# Tuning a helical minibinder against a DUF3630 family protein

The target is a DUF3630 family protein from Litorilituus sediminis, possibly a single domain of it. The site is a patch of β-strands and neighbouring loops, which a 70-residue minibinder meets with two helices.

Target sequence: MREKVVVLSVIDKKSIQSIRLLDDVIVIGWLNTWYQEDIEDLLSVIVSLSNDIEIVEKLIGADRESIRITWQQQFYFVLHFDFYSQSCWIDGEDHHSSNNLPALLDDIMVDRDE

Starting binder: MSEIIKILEAILEILDIILKPLVEIRKILEKEGAEAEIQDKVELLIIRVIRVKSDIRKIIKELEEKEKKQ

Co-folded model of the target and the binder:
């Protein structure tokens, strides 16, 4: 049987299925199953949704899947990836930042529509 | 202090047992097209379990660091 070179799916803004604010977290749904080696690409897509997001550090712990980011150099959030549950979410590092999750959502939703 | 760490590790195992069916429930709800509100509640439960696990891991790490310094 003839095989075709398979073009692997590219992780880009079209890979995002949904972005929703639920209680105190922004939940990001990805269209396809992702693996731990994809996290750097997933992070790049999320950062590309706003000119105001900067990566502060990648938090090394038991899961190695948390990235501390700033928004507008004033608010601090953590982006989480959990491979087992295929969950991806952003929460605030403090109450001040958490109160601004709706504003962050508005900012990243504008760029996603492109 | 070692005993507390063992108990915390056992709690992590219990949380993994709980996480499995929550993930399966989310999968079934999505496949069956359940209402968005129900799917959102299950998503939050999954995230909350994971956050509790993360907090417990931080406590274990702090206790292990203190044991090594003593």
């Amino acid at each position: 049987m003839r095989e075709k070179v398979v073009v692997l799916s590219v992780i880009d803004k079209k890979s995002i299925q949904s972005i929703r604010l639920l209680d105190d977290v922004i939940v990001i749904g990805w269209l396809n199953t992702w693996y731990q080696e994809d996290i750097e690409d997933l992070l790049s897509v999320i950062v590309s949704l706003s000119n105001d997001i900067e990566i502060v550090e990648k938090l090394i712990g038991a899961d190695r899947e948390s990235i501390r980011i700033t928004w507008q150099q004033q608010f601090y959030f953590v982006l989480h990836f959990d491979f087992y549950s295929q969950s991806c979410w952003i929460d605030g590092e403090d109450h001040h930042s958490s109160n601004n999750l709706p504003a962050l959502l508005d900012d990243i939703m504008v760029d996603r529509d492109e | 202090m070692s005993e507390i760490i063992k108990i915390l590790e056992a709690i992590l195992e219990i949380l993994d047992i709980i996480l499995k069916p929550l993930v399966e429930i989310r999968k079934i709800l999505e496949k069956e097209g359940a209402e968005a509100e129900i799917q959102d509640k299950v998503e939050l439960l999954i995230i909350r379990v994971i956050r509790v696990k993360s907090d417990i891991r931080k406590i274990i790490k702090e206790l292990e660091e203190k044991e090594k310094k003593q």

On the target, strand residues Leu22, Val25, Val27 and Trp89 form a hydrophobic surface bordered by Arg20, Asp82, Ser87 and Asp91. The loops contribute Asp23, Asp24, Tyr84 and Ser85.

All structures and binding outcomes here are computational estimates, not measurements. Mutations are always in the binder, and each design is built on and compared with the best so far, the incumbent.

## 1. Arg51→Gln

Arg51, in helix 2, forms salt bridges with target Asp24 and Asp91. The model predicts improved binding, and this design becomes the incumbent.

Gln51 hydrogen-bonds to Asp91, while binder Arg48 now bridges Asp24 as well as Asp23. Binder Ile47 loses contact with target Val25. Possibly two neighbouring arginines crowd this acidic edge, and removing one lets the other settle in.

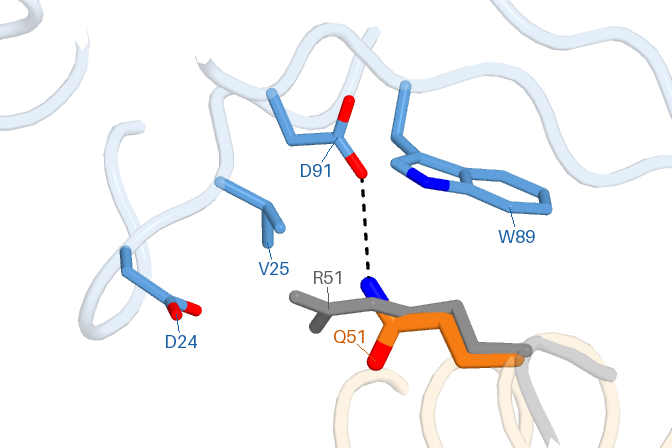
Arg51→Gln beside target Asp24 and Asp91, with the old side chain gray, the new one orange and target residues blue. Dashes in these pictures mark polar contacts in a single prediction; a bond that most other predictions lack is treated as absent in the text.

## 2. Ile46→Val/Glu67→Ile/Lys69→Asn

In helix 2, Ile46 grazes target Ser85 and Ser87, while Glu67 and Lys69 have no lasting target contact. Predicted affinity is about the same, so the incumbent stays.

Val46 brushes the same serines, and the other two positions remain out of contact. All three seem peripheral.

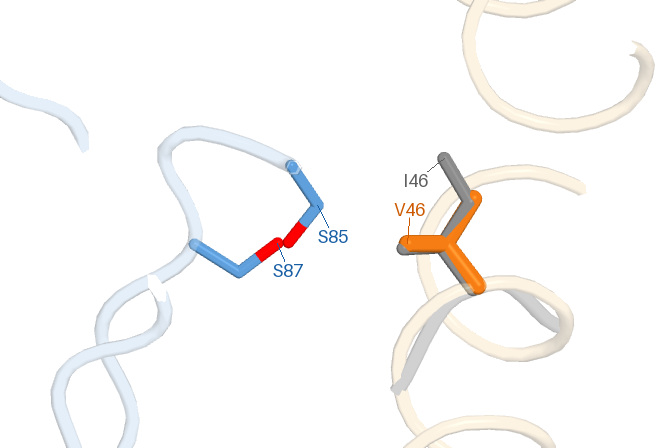
Ile46→Val near target Ser85 and Ser87.

## 3. Ser54→Gly

Ser54, in helix 2, hydrogen-bonds to target Arg64. The mutation is predicted to be roughly affinity-neutral and is not kept.

Glycine makes no stable contact, which suggests the hydrogen bond is worth little.

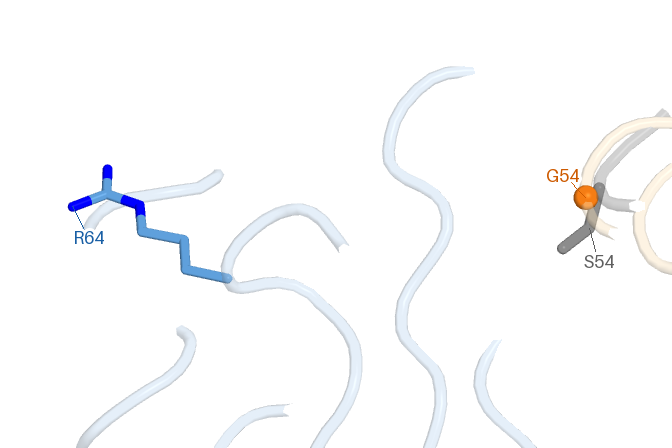
Ser54→Gly near target Arg64.

## 4. Arg57→Glu

Arg57, further along helix 2, puts a positive charge close to target Arg64. Modelled binding is essentially unaltered, and the incumbent stands.

Glu57 makes a salt bridge with Arg64, but binder Ser54 loses its hydrogen bond and binder Lys53 now sits near that arginine. The changes may cancel, or charge pairing may count for little here.

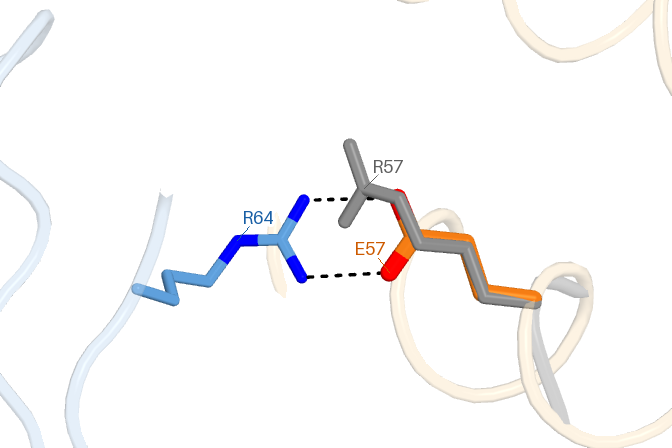
Arg57→Glu beside target Arg64.

## 5. Glu30→Asp

Glu30, in helix 1, only skims target Gln17. Expected affinity is about the same, and the mutation is dropped.

The shorter Asp30 has no regular partner. Binder Gln51 also loses its hydrogen bond to Asp91, so that bond may not be the main benefit in design 1.

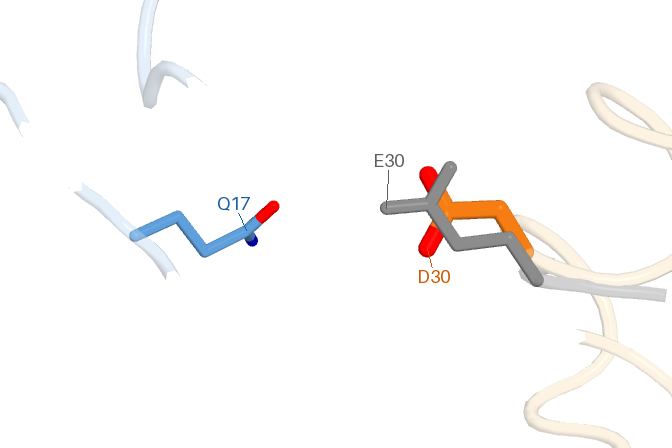
Glu30→Asp near target Gln17.

## 6. Leu44→His

Leu44, in helix 2, rests against target Asp23. The mutation is predicted to be strongly affinity-reducing and is rejected.

His44 packs against Leu22 and Asp23 and hydrogen-bonds to Asp24 and the Leu22 backbone, so the contacts don't explain the drop. Perhaps partly burying a polar ring costs more than those bonds repay.

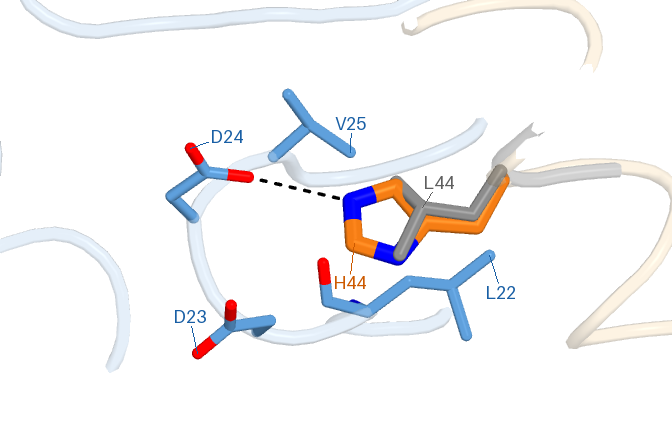
Leu44→His beside target Leu22, Asp23 and Asp24.

## 7. Glu43→Gly/Arg48→Lys/Ile50→Arg

In helix 2, Glu43 lies against target Leu22 and Val27, Arg48 bridges Asp23 and Asp24, and Ile50 packs against Asp82 and Trp89. The model predicts severely impaired binding, so the incumbent remains.

Gly43 loses its contacts, and Lys48 holds only Asp23. Arg50 keeps the packing and adds a salt bridge to Asp82. Lost packing, a helix-weakening glycine and a charge beside Trp89 could all contribute, but this design cannot separate them.

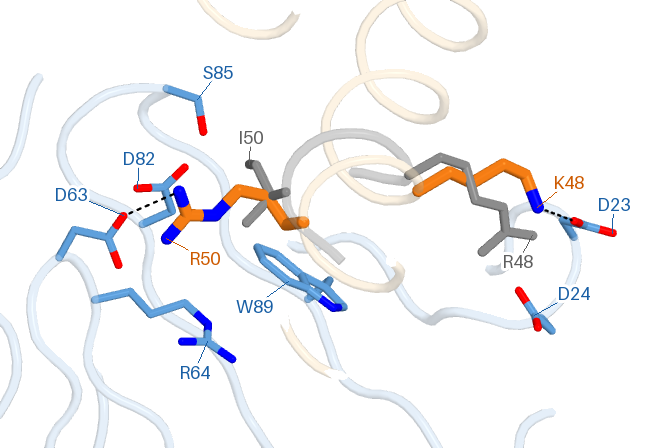
Ile50→Arg and Arg48→Lys with target Asp23, Asp24, Asp82 and Trp89.

## 8. Ile47→Thr

Ile47 sits midway along helix 2, against target Val27 and Trp89. Predicted affinity is much lower, and the mutation is discarded.

Thr47 contacts Val25 and Trp89 but no longer Val27. The likely problem is a smaller side chain that brings a hydroxyl into the hydrophobic centre of the site.

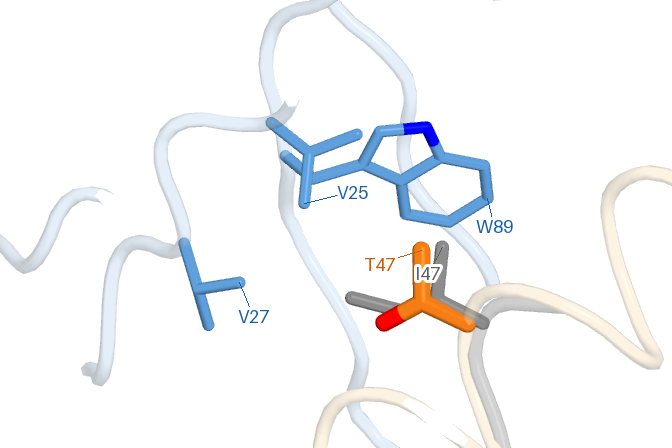
Ile47→Thr with target Val25, Val27 and Trp89.

## 9. Arg48→Gln

Arg48 pairs with target Asp23 and Asp24. The mutation is computed to be affinity-reducing, so the arginine stays.

Gln48 makes no persistent contact, although binder Gln51 gains packing against Trp89. The swap that helps at position 51 probably costs here because it removes both salt bridges to the acidic loop.

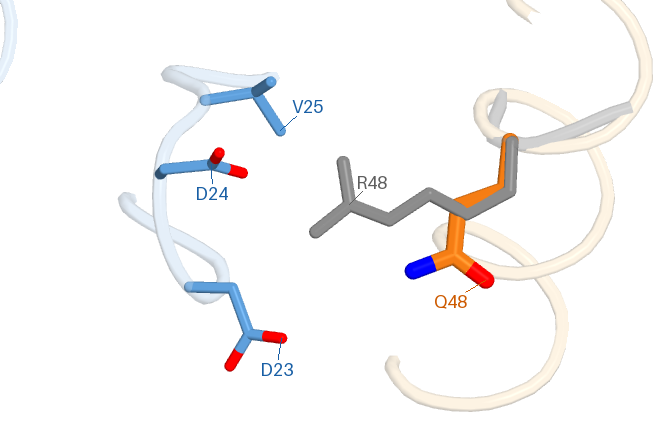
Arg48→Gln near target Asp23 and Asp24.

## 10. Ser54→Tyr

This replaces the small serine that hydrogen-bonds to target Arg64 with an aromatic ring. Modelled binding is about unaltered, and the incumbent holds.

Tyr54 lies against Arg64 and Trp89. With both glycine and tyrosine tolerated, this position seems to have spare room and little influence.

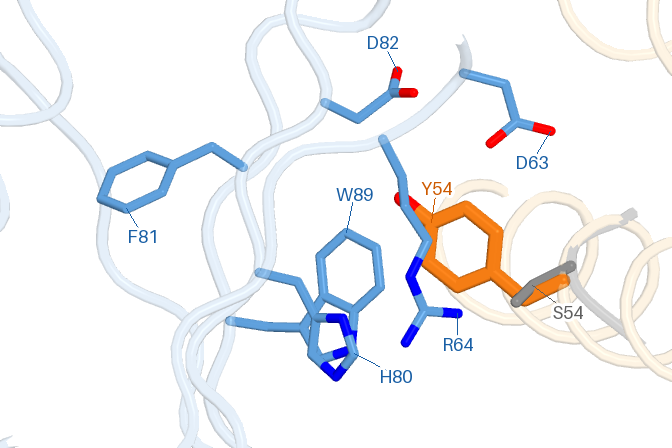
Ser54→Tyr with target Arg64 and Trp89.

## 11. Arg48→His

Histidine takes the place of the arginine bridging target Asp23 and Asp24. Expected affinity is lower, and the mutation is not adopted.

His48 finds no lasting partner. Shorter and mostly uncharged at neutral pH, it presumably cannot engage the aspartates.

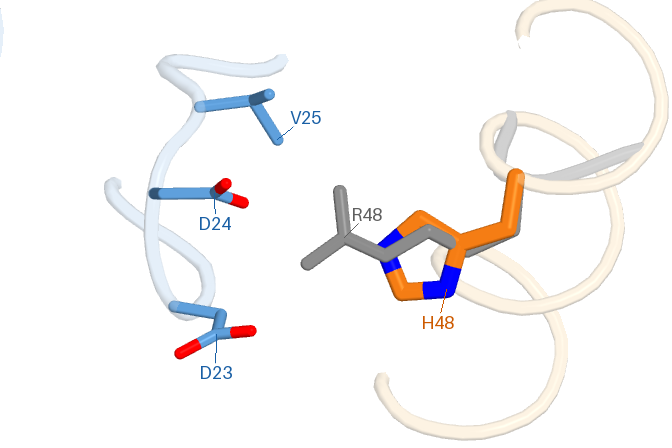
Arg48→His near target Asp23 and Asp24.

## 12. Lys20→Glu/Arg48→Trp/Ser54→Ala

Lys20, in helix 1, leans on target Tyr84, Arg48 holds the two loop aspartates, and Ser54 bonds to Arg64. The combination is predicted to be affinity-reducing and is set aside.

Glu20 still packs against Tyr84, Ala54 just brushes Arg64, and Trp48 has no stable contact. Designs 9 and 11 make the loss of Arg48 the leading suspect, though it isn't isolated here.

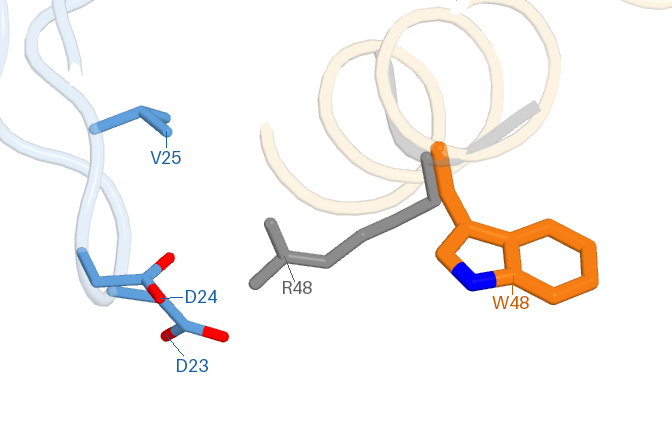
Arg48→Trp near target Asp23 and Asp24.

## 13. Arg48→Lys

This mutation keeps the positive charge facing target Asp23 and Asp24. The model predicts impaired binding, and the incumbent keeps its place.

Lys48 bridges only Asp23. Charge alone appears insufficient, perhaps because arginine's broad guanidinium group serves two carboxylates better than lysine's single amine.

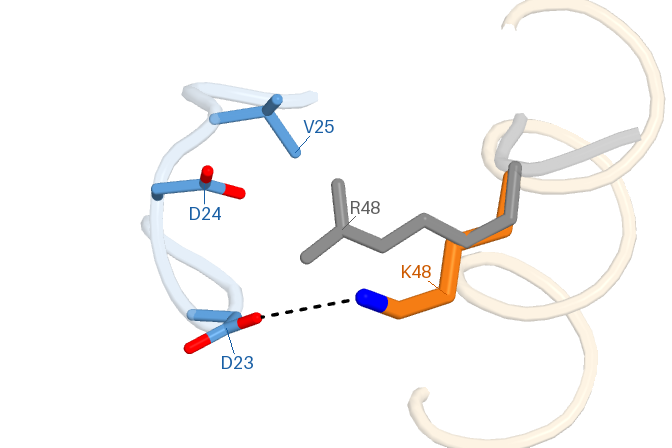
Arg48→Lys beside target Asp23 and Asp24.

## 14. Ile47→Val/Arg48→Lys/Ser54→Asp

Ile47 covers target Val27 and Trp89, Arg48 pairs with Asp23 and Asp24, and Ser54 bonds to Arg64. Computed affinity is lower, so none of these is kept.

Val47 trades Val27 for Val25, and Asp54 forms a salt bridge with Arg64. Lys48 reaches both aspartates this time, so merely making those bridges doesn't ensure a good outcome. Lysine is unfavorable by itself, leaving valine's share unclear.

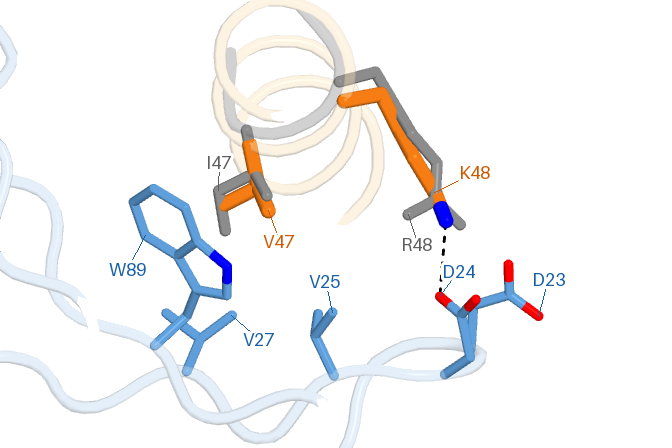
Ile47→Val and Arg48→Lys with target Asp23, Asp24, Val25, Val27 and Trp89.

## 15. Ile46→Val/Ile50→Leu/Arg57→Glu

Ile46 skims target Ser85 and Ser87, Ile50 sits against Asp82 and Trp89, and Arg57 is near Arg64. The set is predicted to be roughly affinity-neutral, leaving the incumbent in place.

Val46 and Leu50 preserve their contacts, and Glu57 again pairs with Arg64. Leucine appears to be an acceptable hydrophobic substitute at position 50.

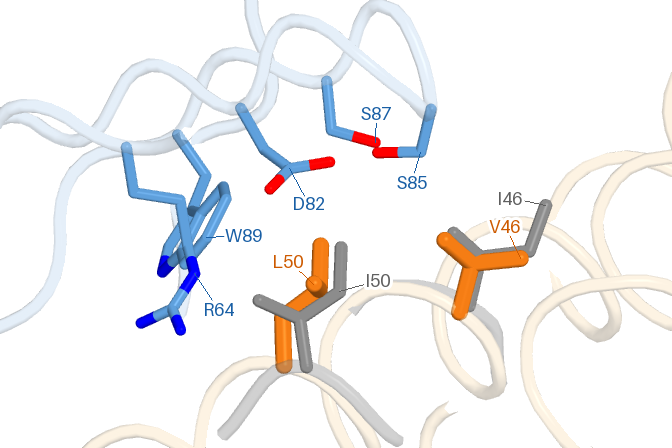
Ile50→Leu and Ile46→Val with target Asp82, Ser85, Ser87 and Trp89.

## 16. Ile50→Gln

A polar side chain replaces the isoleucine lying against target Asp82 and Trp89. Modelled binding is impaired, and the mutation is rejected.

Gln50 retains both packing contacts and adds hydrogen bonds to Asp82 and Ser85. These probably fail to repay the cost of stripping water from an amide and losing hydrophobic cover on Trp89.

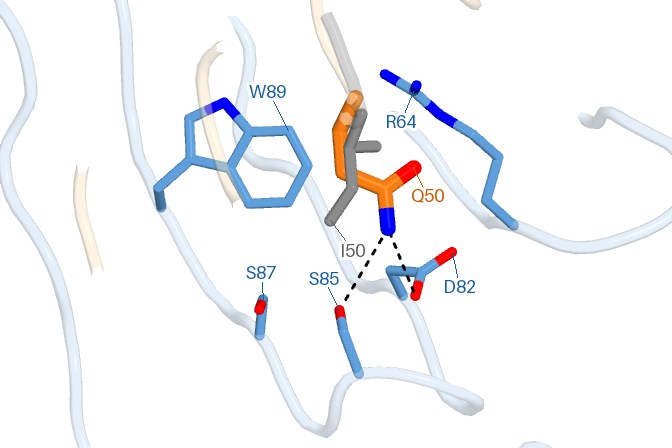
Ile50→Gln with target Asp82, Ser85 and Trp89.

## 17. Lys20→Glu/Glu43→Gln/Ile50→Leu

Lys20 rests on target Tyr84, Glu43 on Leu22 and Val27, and Ile50 on Asp82 and Trp89. Predicted affinity is higher, and this design becomes the incumbent.

Glu20 only grazes Tyr84, and Leu50 keeps both contacts. Gln43 gives up Leu22, stays against Val27 and gains a hydrogen bond to Ser87. Removing a charge beside the hydrophobic patch is a plausible benefit, but none of the three mutations is tested alone.

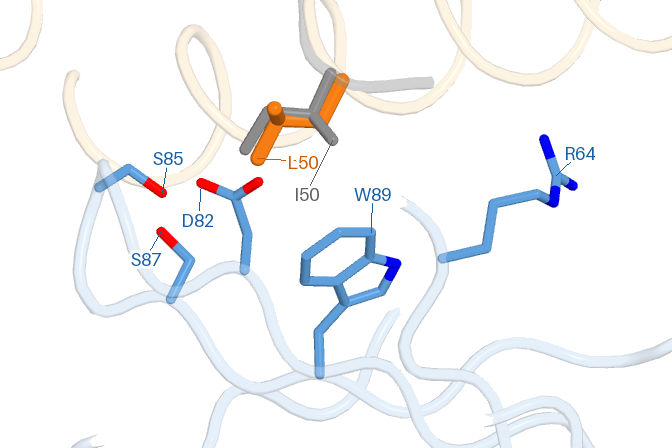
Ile50→Leu with target Asp82 and Trp89.

## What the target wants from a binder

The best overall is design 17, carrying Lys20→Glu/Glu43→Gln/Ile50→Leu/Arg51→Gln. Its modelled interface is confident, and it is predicted to bind far better than the starting binder.

Final binder: MSEIIKILEAILEILDIILEPLVEIRKILEKEGAEAEIQDKVQLLIIRVLQVKSDIRKIIKELEEKEKKQ

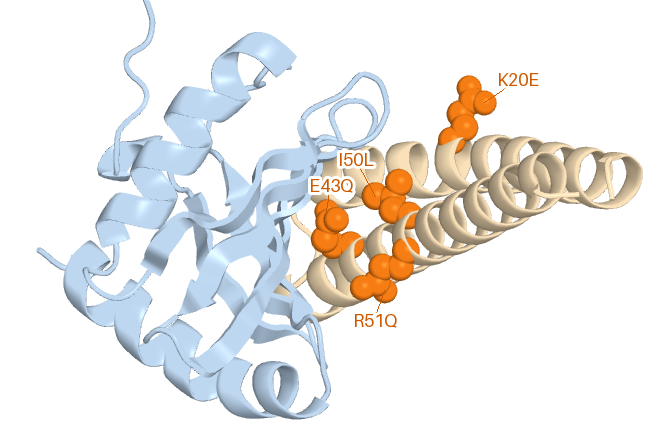
The final complex, with the target pale blue, the binder pale orange and side chains that differ from the start as orange spheres.

The predictions favor a hydrophobic centre on helix 2: Ile47 over target Val25, Val27 and Trp89, leucine or isoleucine at 50 against Asp82 and Trp89, and Leu44 alongside. Around it, they favor arginine specifically at 48, facing target Asp23 and Asp24, and glutamine over arginine at 51. Gln43 near target Ser87 belongs to the best combination, though its own contribution is unknown.

Other binder contacts persist but are never varied: Asp40 pairs with target Arg20, Leu19 and Val23 pack against Tyr84, and Arg26 bonds to the Ser85 backbone. Binder positions 30, 46, 54, 57, 67 and 69 look tolerant of the changes tried.

The predictions argue against replacing Arg48 and against polar side chains at 44, 47 or 50, even ones that add hydrogen bonds.